# Tuning a helical minibinder against a Mesorhizobium DUF982 protein

A lone tyrosine, the only one in the target sequence, sits on a helix at one end of this binding site. The target is a DUF982 domain-containing protein from Mesorhizobium, possibly just one domain of it, and the binder is a 69-residue minibinder. All the structures and effects described here are model predictions, and none has been checked by experiment.

Target sequence: MQNPKFTQPVSVRAGTQDLETVITDVYECSSFLLRKWPGKRGPSHRAALQACHDASANKKPISSVRRAFALAAREAGILVGQ

Starting binder: PNFSELLQQLIMDFIHLILKYLKRLAAKSSKKPKKGKKSKKADDEIDAAFDKLIDKFDEILEKFEQELN

The two are predicted to dock like this:
Amino acid sequence: MQNPKFTQPVSVRAGTQDLETVITDVYECSSFLLRKWPGKRGPSHRAALQACHDASANKKPISSVRRAFALAAREAGILVGQ
Amino acid sequence: PNFSELLQQLIMDFIHLILKYLKRLAAKSSKKPKKGKKSKKADDEIDAAFDKLIDKFDEILEKFEQELN
Repeated sequence: MQNPKFTQPVSVRAGTQDLETVITDVYECSSFLLRKWPGKRGPSHRAALQACHDASANKKPISSVRRAFALAAREAGILVGQ
Repeated sequence: PNFSELLQQLIMDFIHLILKYLKRLAAKSSKKPKKGKKSKKADDEIDAAFDKLIDKFDEILEKFEQELN
């Protein structure tokens, strides 16, 4: 069971308390996309889920997941920092 | 496997099932709608199914966490 960590985590802020959540791997991306995603789920959200699936199937590097997740988070207005 | 690993596997299985179902739904929409740029109906149907599946998975995960408590 491989669960490699991102070299640089992605931080997002969502919910009524504006709590920062730090996403460190593909599983945390998947969990956040499924359970905690605020508001609308657009094409970037679906692309991030696809990236998570592809990485878990060893079809894509985890850096592609981080990139897709960060893009979706930015479009949703929840991405923290750079 | 411990509880955390079981939960991780369950979430990844849900994503696999969601993508598989959405692929089937997109294939059905492609067969029903004619050629052209009439993908708006398919997108709306996929979005609605996606929202329903996510709500269902969240409910199942909460129940799963309760049962393993």

The binder's helix 1 runs across target Tyr27, Ser30, Leu34, Leu49 and His53, while helix 2 faces target Arg35, Arg41, His45 and Arg46. Each step is compared with the parent sequence, meaning the best design up to that point.

## Step 1: L7I and I15E

With L7I and I15E together, predicted binding stays about the same, so the parent sequence is kept. Both positions are in helix 1. Binder Leu7 has no stable contact, and isoleucine there only grazes target Tyr27 and Arg35. Binder Ile15 rests against target Ser30, Leu34 and Leu49, whereas glutamate hydrogen-bonds to Ser30 and lies against Leu49, Cys52 and His53. The new bond may offset the cost of placing a charge among nonpolar side chains.

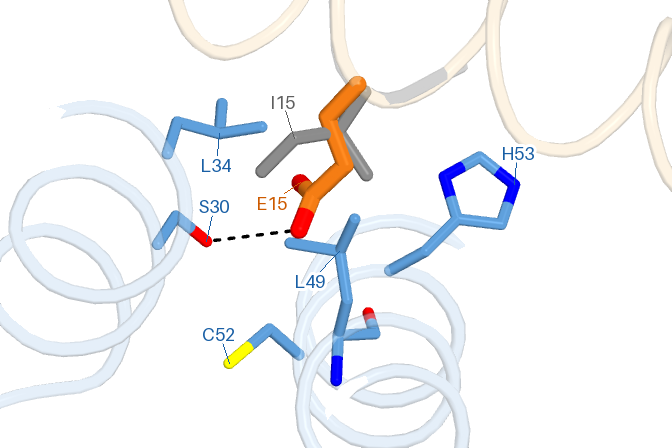
I15E near target Ser30, Leu34, Leu49, Cys52 and His53, with the old side chain in gray, the new one in orange and target residues in blue. Dashes in these pictures mark polar contacts in a single prediction; some don't hold up in repeat predictions, and the text doesn't count them.

## Step 2: M12L

M12L is predicted to leave binding essentially unchanged and is set aside. Binder Met12, in helix 1, only brushes target Ser30, Cys52 and Ser56. Leucine settles against Tyr27 and Ser56, but this closer fit from a similarly sized side chain brings no clear benefit.

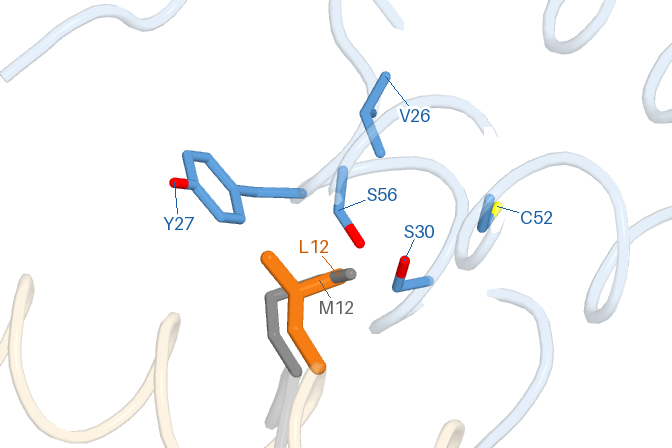
M12L with target Val26, Tyr27, Ser30, Cys52 and Ser56.

## Step 3: F50W

F50W makes no real difference to predicted binding, and phenylalanine stays. Binder Phe50, in helix 2, sits among target Arg41, His45, Arg46 and Leu49. Tryptophan keeps those neighbors and adds a hydrogen bond to His45. There is evidently room for a larger ring, though that bond is not enough to give an advantage.

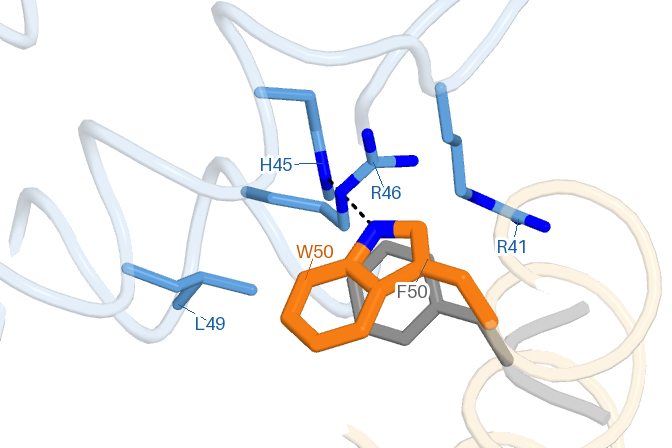
F50W among target Arg41, His45, Arg46 and Leu49.

## Step 4: I54L

The I54L variant is predicted to bind about as well as the parent sequence and is not adopted. Either isomer at this helix 2 position lies against target Leu34 and Arg41, so branching seems to matter little. Some helix 1 contacts fade, including binder Ile11 with target Ser30 and Ser31, without apparent cost.

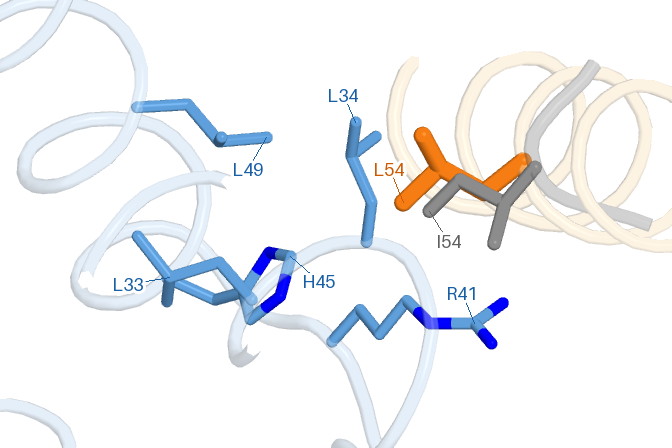
I54L beside target Leu33, Leu34, Arg41, His45 and Leu49.

## Step 5: Q8W

Predicted binding holds level with Q8W, so the parent sequence stands. Binder Gln8, early in helix 1, leans on target Tyr27, and tryptophan reaches Ser31 as well. Meanwhile binder Ile11 loses target Ser30 and Ser31, so the big ring may be redistributing contact more than adding it.

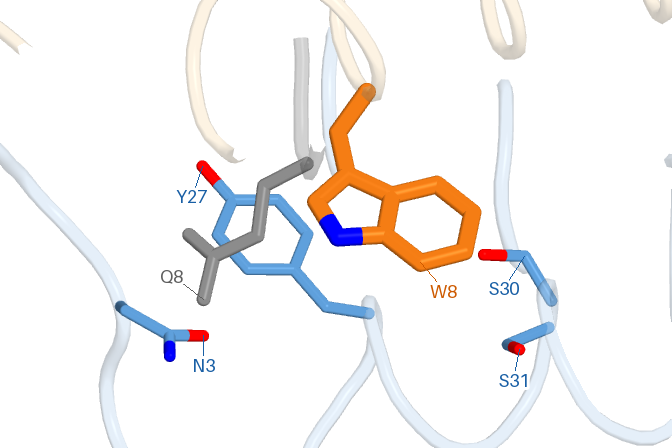
Q8W with target Asn3, Tyr27, Ser30 and Ser31.

## Step 6: Q8A

Q8A is also neutral for predicted binding and is dropped. Alanine still reaches target Tyr27, as glutamine does. With a tiny side chain and a very large one performing alike, size at binder position 8 appears unimportant in this background.

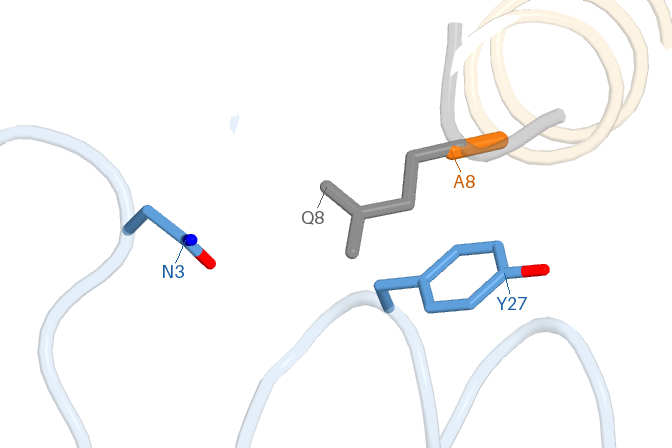
Q8A near target Asn3 and Tyr27.

## Step 7: L7Y and L61F

Combining L7Y and L61F neither improves nor impairs predicted binding, and neither is kept. Binder Tyr7 touches and hydrogen-bonds to target Ser31, which leucine does not, but binder Ile11 loses that same serine. In helix 2, Phe61 lies against target Arg35 just as Leu61 does. The pair looks like an exchange of comparable contacts.

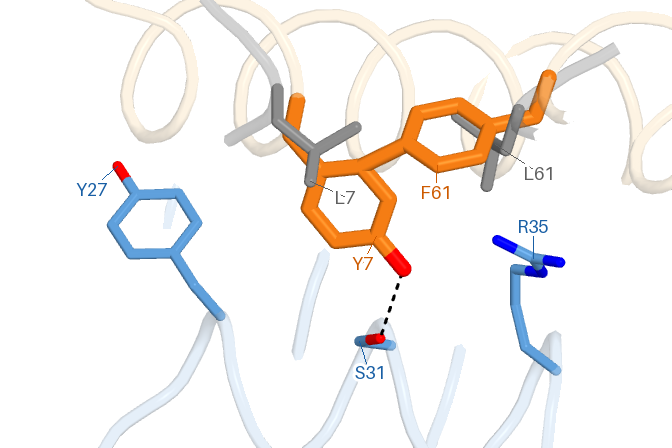
L7Y and L61F with target Tyr27, Ser31 and Arg35.

## Step 8: H16L

For H16L, the prediction is much the same binding, so histidine remains. Both side chains at this helix 1 position rest against target His53. That contact apparently needs neither the ring nor the polar nitrogens of binder His16.

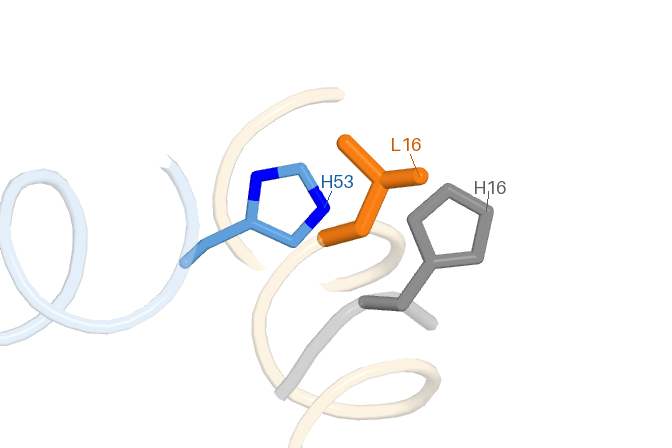
H16L next to target His53.

## Step 9: F50Y

F50Y is predicted to improve binding and becomes the parent sequence. The ring still lies against target His45, Arg46 and Leu49, though no longer Arg41, and binder Tyr50 now hydrogen-bonds to both His45 and the backbone of Arg46.

The only chemical difference is a hydroxyl, which can both donate and accept a hydrogen bond. Tryptophan also bonds to His45 without a gain, so the likely advantage is the hydroxyl's placement, which brings the backbone within reach too.

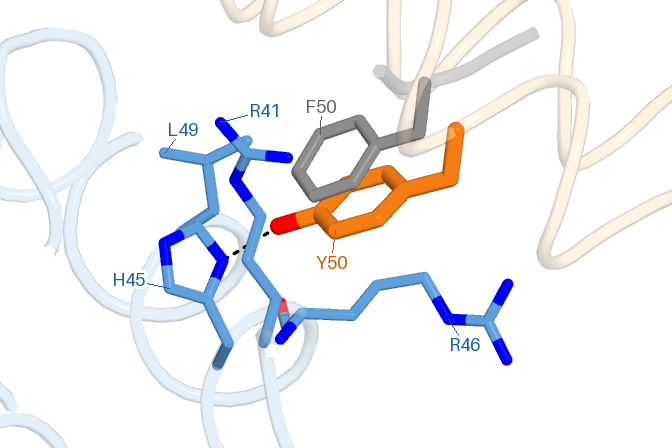
F50Y among target Arg41, His45, Arg46 and Leu49.

## Step 10: L7M and D58S

The design with L7M and D58S is predicted to bind better, and both changes carry forward. Binder Leu7 skims target Tyr27 and Arg35 in the parent sequence, while methionine skims only Arg35. In helix 2, Asp58 sits against target Arg35, though without the salt bridge it makes in the starting design. Serine has just light contact with Leu34 and Arg35.

These contacts do not explain the gain, and neither change can be credited alone.

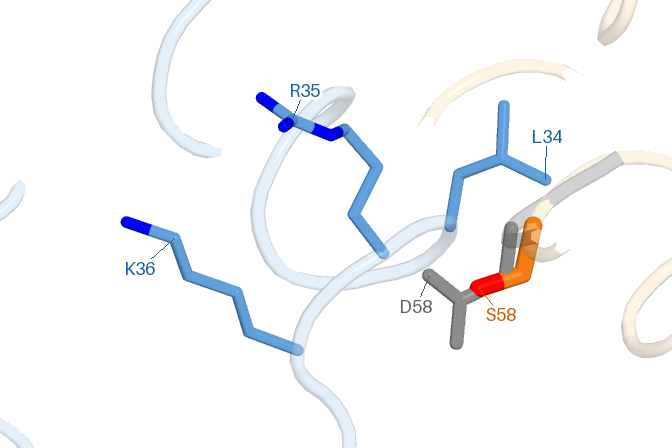
D58S with target Leu34, Arg35 and Lys36.

## Step 11: H16S and E62L

H16S with E62L leaves predicted binding about where it is, and the pair is discarded. Serine at binder position 16 hardly reaches target His53, which histidine contacts directly. Position 62, in helix 2, has no consistent partner here as either glutamate or leucine. The His53 contact from position 16 looks dispensable.

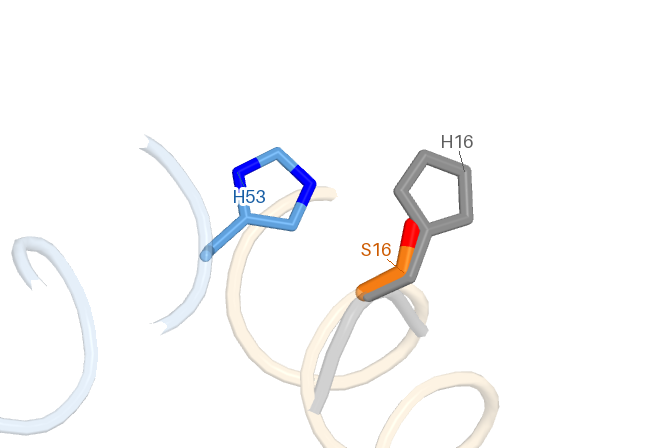
H16S next to target His53.

## Step 12: L22F

No appreciable shift in predicted binding follows L22F, so leucine is retained. Both residues at this helix 1 position lie against target Arg46. An aromatic ring can pair favorably with arginine, but no benefit shows, even with new contacts elsewhere, such as binder Ile54 against target His45.

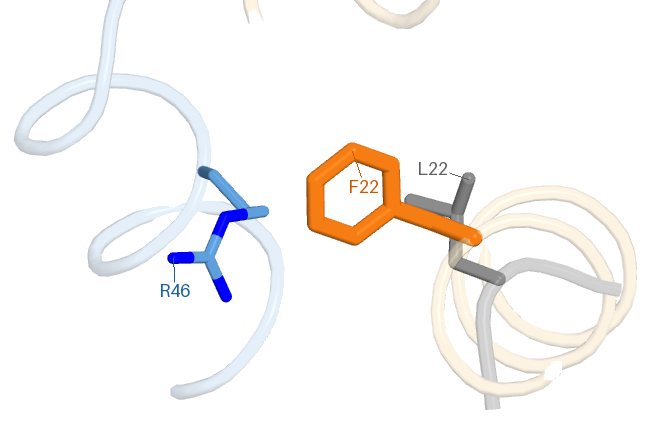
L22F beside target Arg46.

## Step 13: M12F

With M12F, the design is predicted to bind better, making it the new parent sequence. Binder Met12 by now rests against target Tyr27, and phenylalanine spreads over Val26, Tyr27, Ser30 and Ser56. Nearby, binder Gln8 gains a hydrogen bond to target Asn3, and binder Ile15 reaches target His53.

A broad, rigid ring probably fills this patch more completely than an aliphatic chain. That fits the neutral result for leucine, although leucine was tried in an earlier background.

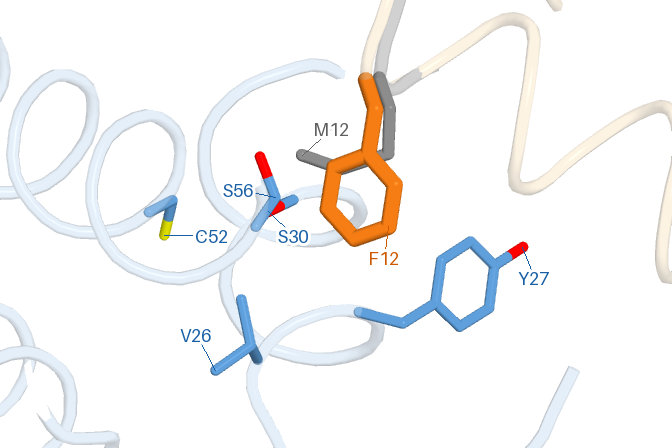
M12F with target Val26, Tyr27, Ser30, Cys52 and Ser56.

## Step 14: Q8R and I11T

Together, Q8R and I11T are predicted to improve binding, and both enter the parent sequence. Binder Arg8 keeps target Tyr27 but gives up glutamine's contact with Met1 and hydrogen bond to Asn3. Binder Thr11, also in helix 1, keeps target Tyr27 and Ser30 while losing isoleucine's contacts with Ser31 and Leu34.

A gain is hard to explain from this shrinking set of contacts. A small polar residue may suit the neighboring target serines, but the two effects are not separated.

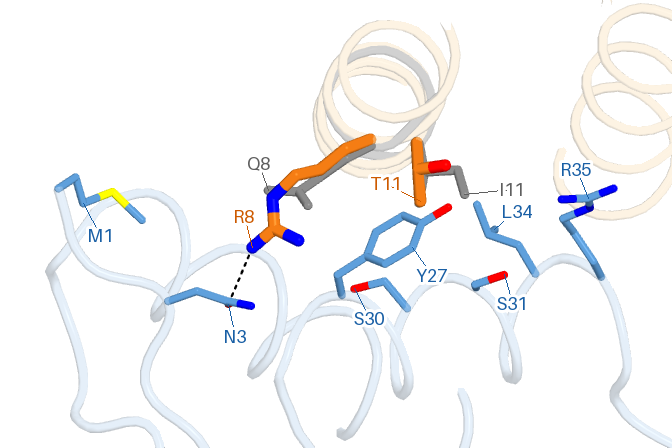
Q8R and I11T with target Met1, Asn3, Tyr27, Ser30, Ser31, Leu34 and Arg35.

## Step 15: A42G

A42G has no notable effect on predicted binding and is left out. Neither residue at this helix 2 position makes lasting contact with the target. Glycine generally destabilizes helices, but no penalty is visible here.

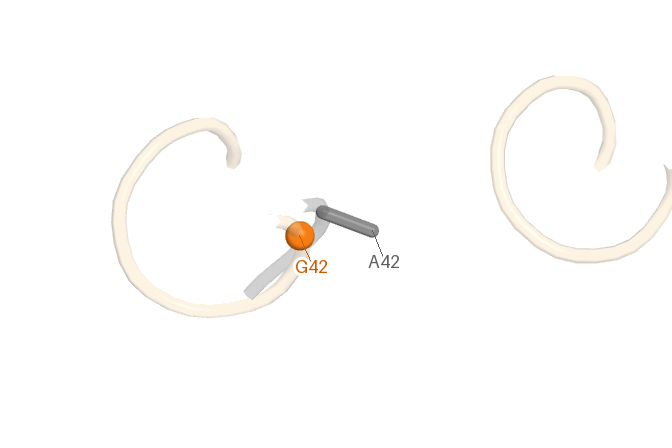
A42G, with no target residue close enough to be drawn.

## Step 16: H16A

The H16A variant is predicted to bind on a par with the parent sequence, which stays in place. Alanine reduces the contact with target His53 to a graze. Alongside the leucine and serine results, this suggests that binder position 16 contributes little.

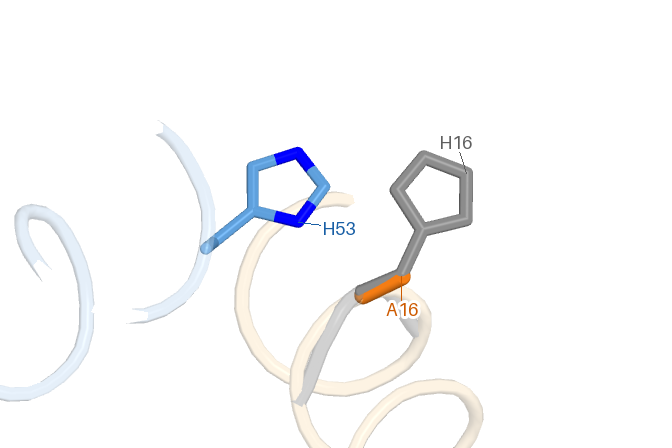
H16A next to target His53.

## Step 17: K28R and D51S

Predicted binding is similar with K28R and D51S, so neither carries forward. Binder position 28, in helix 1, has no regular target contact either way. In helix 2, Asp51 forms a salt bridge with target Arg41, and serine replaces it with a hydrogen bond, while binder Tyr50 regains contact with that arginine. A small polar partner seems sufficient here.

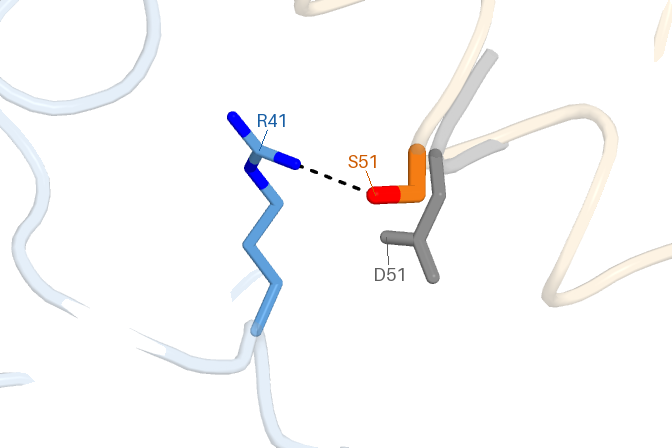
D51S beside target Arg41.

## Step 18: I15A and D51Y

The combination of I15A and D51Y is predicted to bind far worse and is rejected. Binder Ile15 spans target Ser30, Leu34, Leu49 and His53, but alanine keeps only Leu49 and His53. Binder Tyr51 trades the salt bridge with target Arg41 for side-chain contact and a hydrogen bond to its backbone. Helix 1 also seems to shift, as binder Thr11 moves from target Tyr27 and Ser30 to Leu34 and Arg35, and binder Phe12 loses target Val26.

Alanine plausibly leaves a hollow that the longer glutamate of step 1 avoids. Losing the salt bridge alone seems an unlikely cause, given step 17, but tyrosine's bulk could contribute, and neither change is isolated.

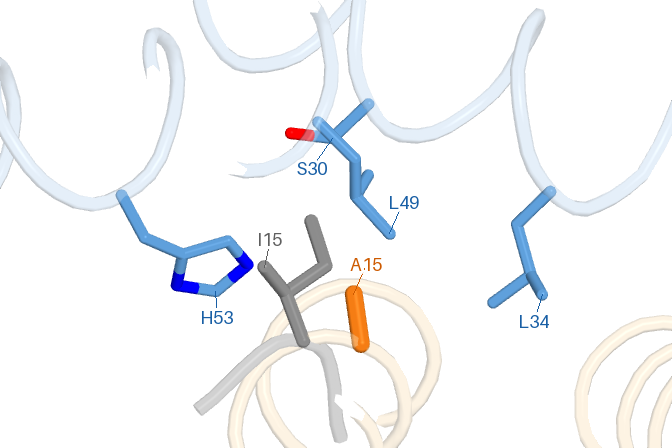
I15A with target Ser30, Leu34, Leu49 and His53.

## Step 19: I54V and K56G

I54V plus K56G is predicted to make little difference to binding, and the parent sequence is unchanged. Valine, though shorter than binder Ile54, still reaches target Leu34 and Arg41. Position 56, also in helix 2, has no persistent contact as lysine or glycine. Position 54 seems to accept any of the branched aliphatic residues tried.

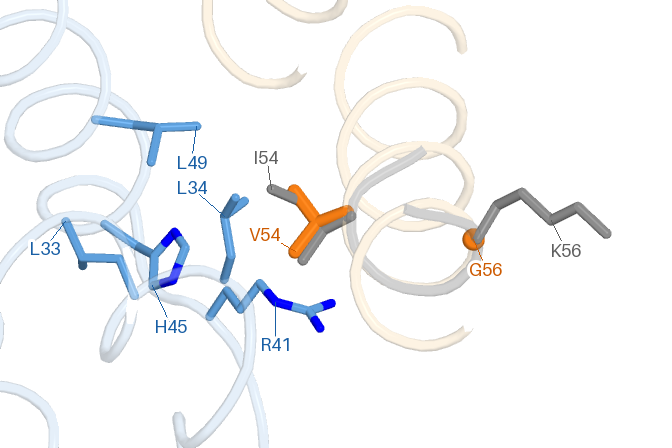
I54V beside target Leu33, Leu34, Arg41, His45 and Leu49.

## The best design

The design from step 14 is the best overall, carrying L7M, Q8R, I11T, M12F, F50Y and D58S. It is predicted to bind far better than the starting binder, and its interface is modeled with confidence.

Final binder: PNFSELMRQLTFDFIHLILKYLKRLAAKSSKKPKKGKKSKKADDEIDAAYDKLIDKFSEILEKFEQELN

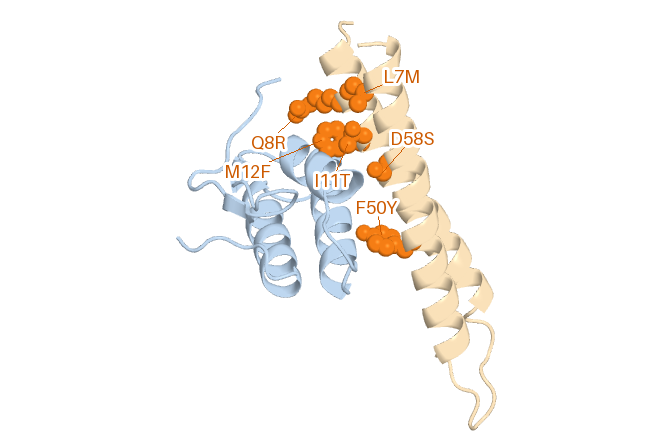
The whole final complex, with the target in pale blue, the binder in pale orange and side chains that differ from the start as orange spheres.

## What this target wants from a binder

The predictions most clearly favor two aromatic residues, each supported by a single change. Binder position 12 benefits from phenylalanine against target Val26, Tyr27 and Ser56. Position 50 benefits from tyrosine, with its ring against target His45, Arg46 and Leu49 and hydrogen bonds to His45 and the Arg46 backbone. Extra bulk elsewhere, at positions 8, 22 or 61, brings no predicted gain.

Between these anchors, the models support a substantial side chain at binder position 15, such as isoleucine over target Leu34 and Leu49, and a branched aliphatic one at 54. Binder Leu19, never varied, covers target Gln50 and His53.

The target's arginines meet acidic partners in the final model: binder Asp51 and Asp55 pair with target Arg41, and binder Glu62 and Glu65 with target Arg35. Not every such charge looks necessary, since serine is tolerated at 51 and binder Ser58 ends up hydrogen-bonding to the backbone of target Leu34. Met7 with Ser58, and Arg8 with Thr11, are favored only as pairs, while position 16 is permissive.

The main thing the predictions warn against is cutting position 15 down to alanine while putting a bulky tyrosine at 51.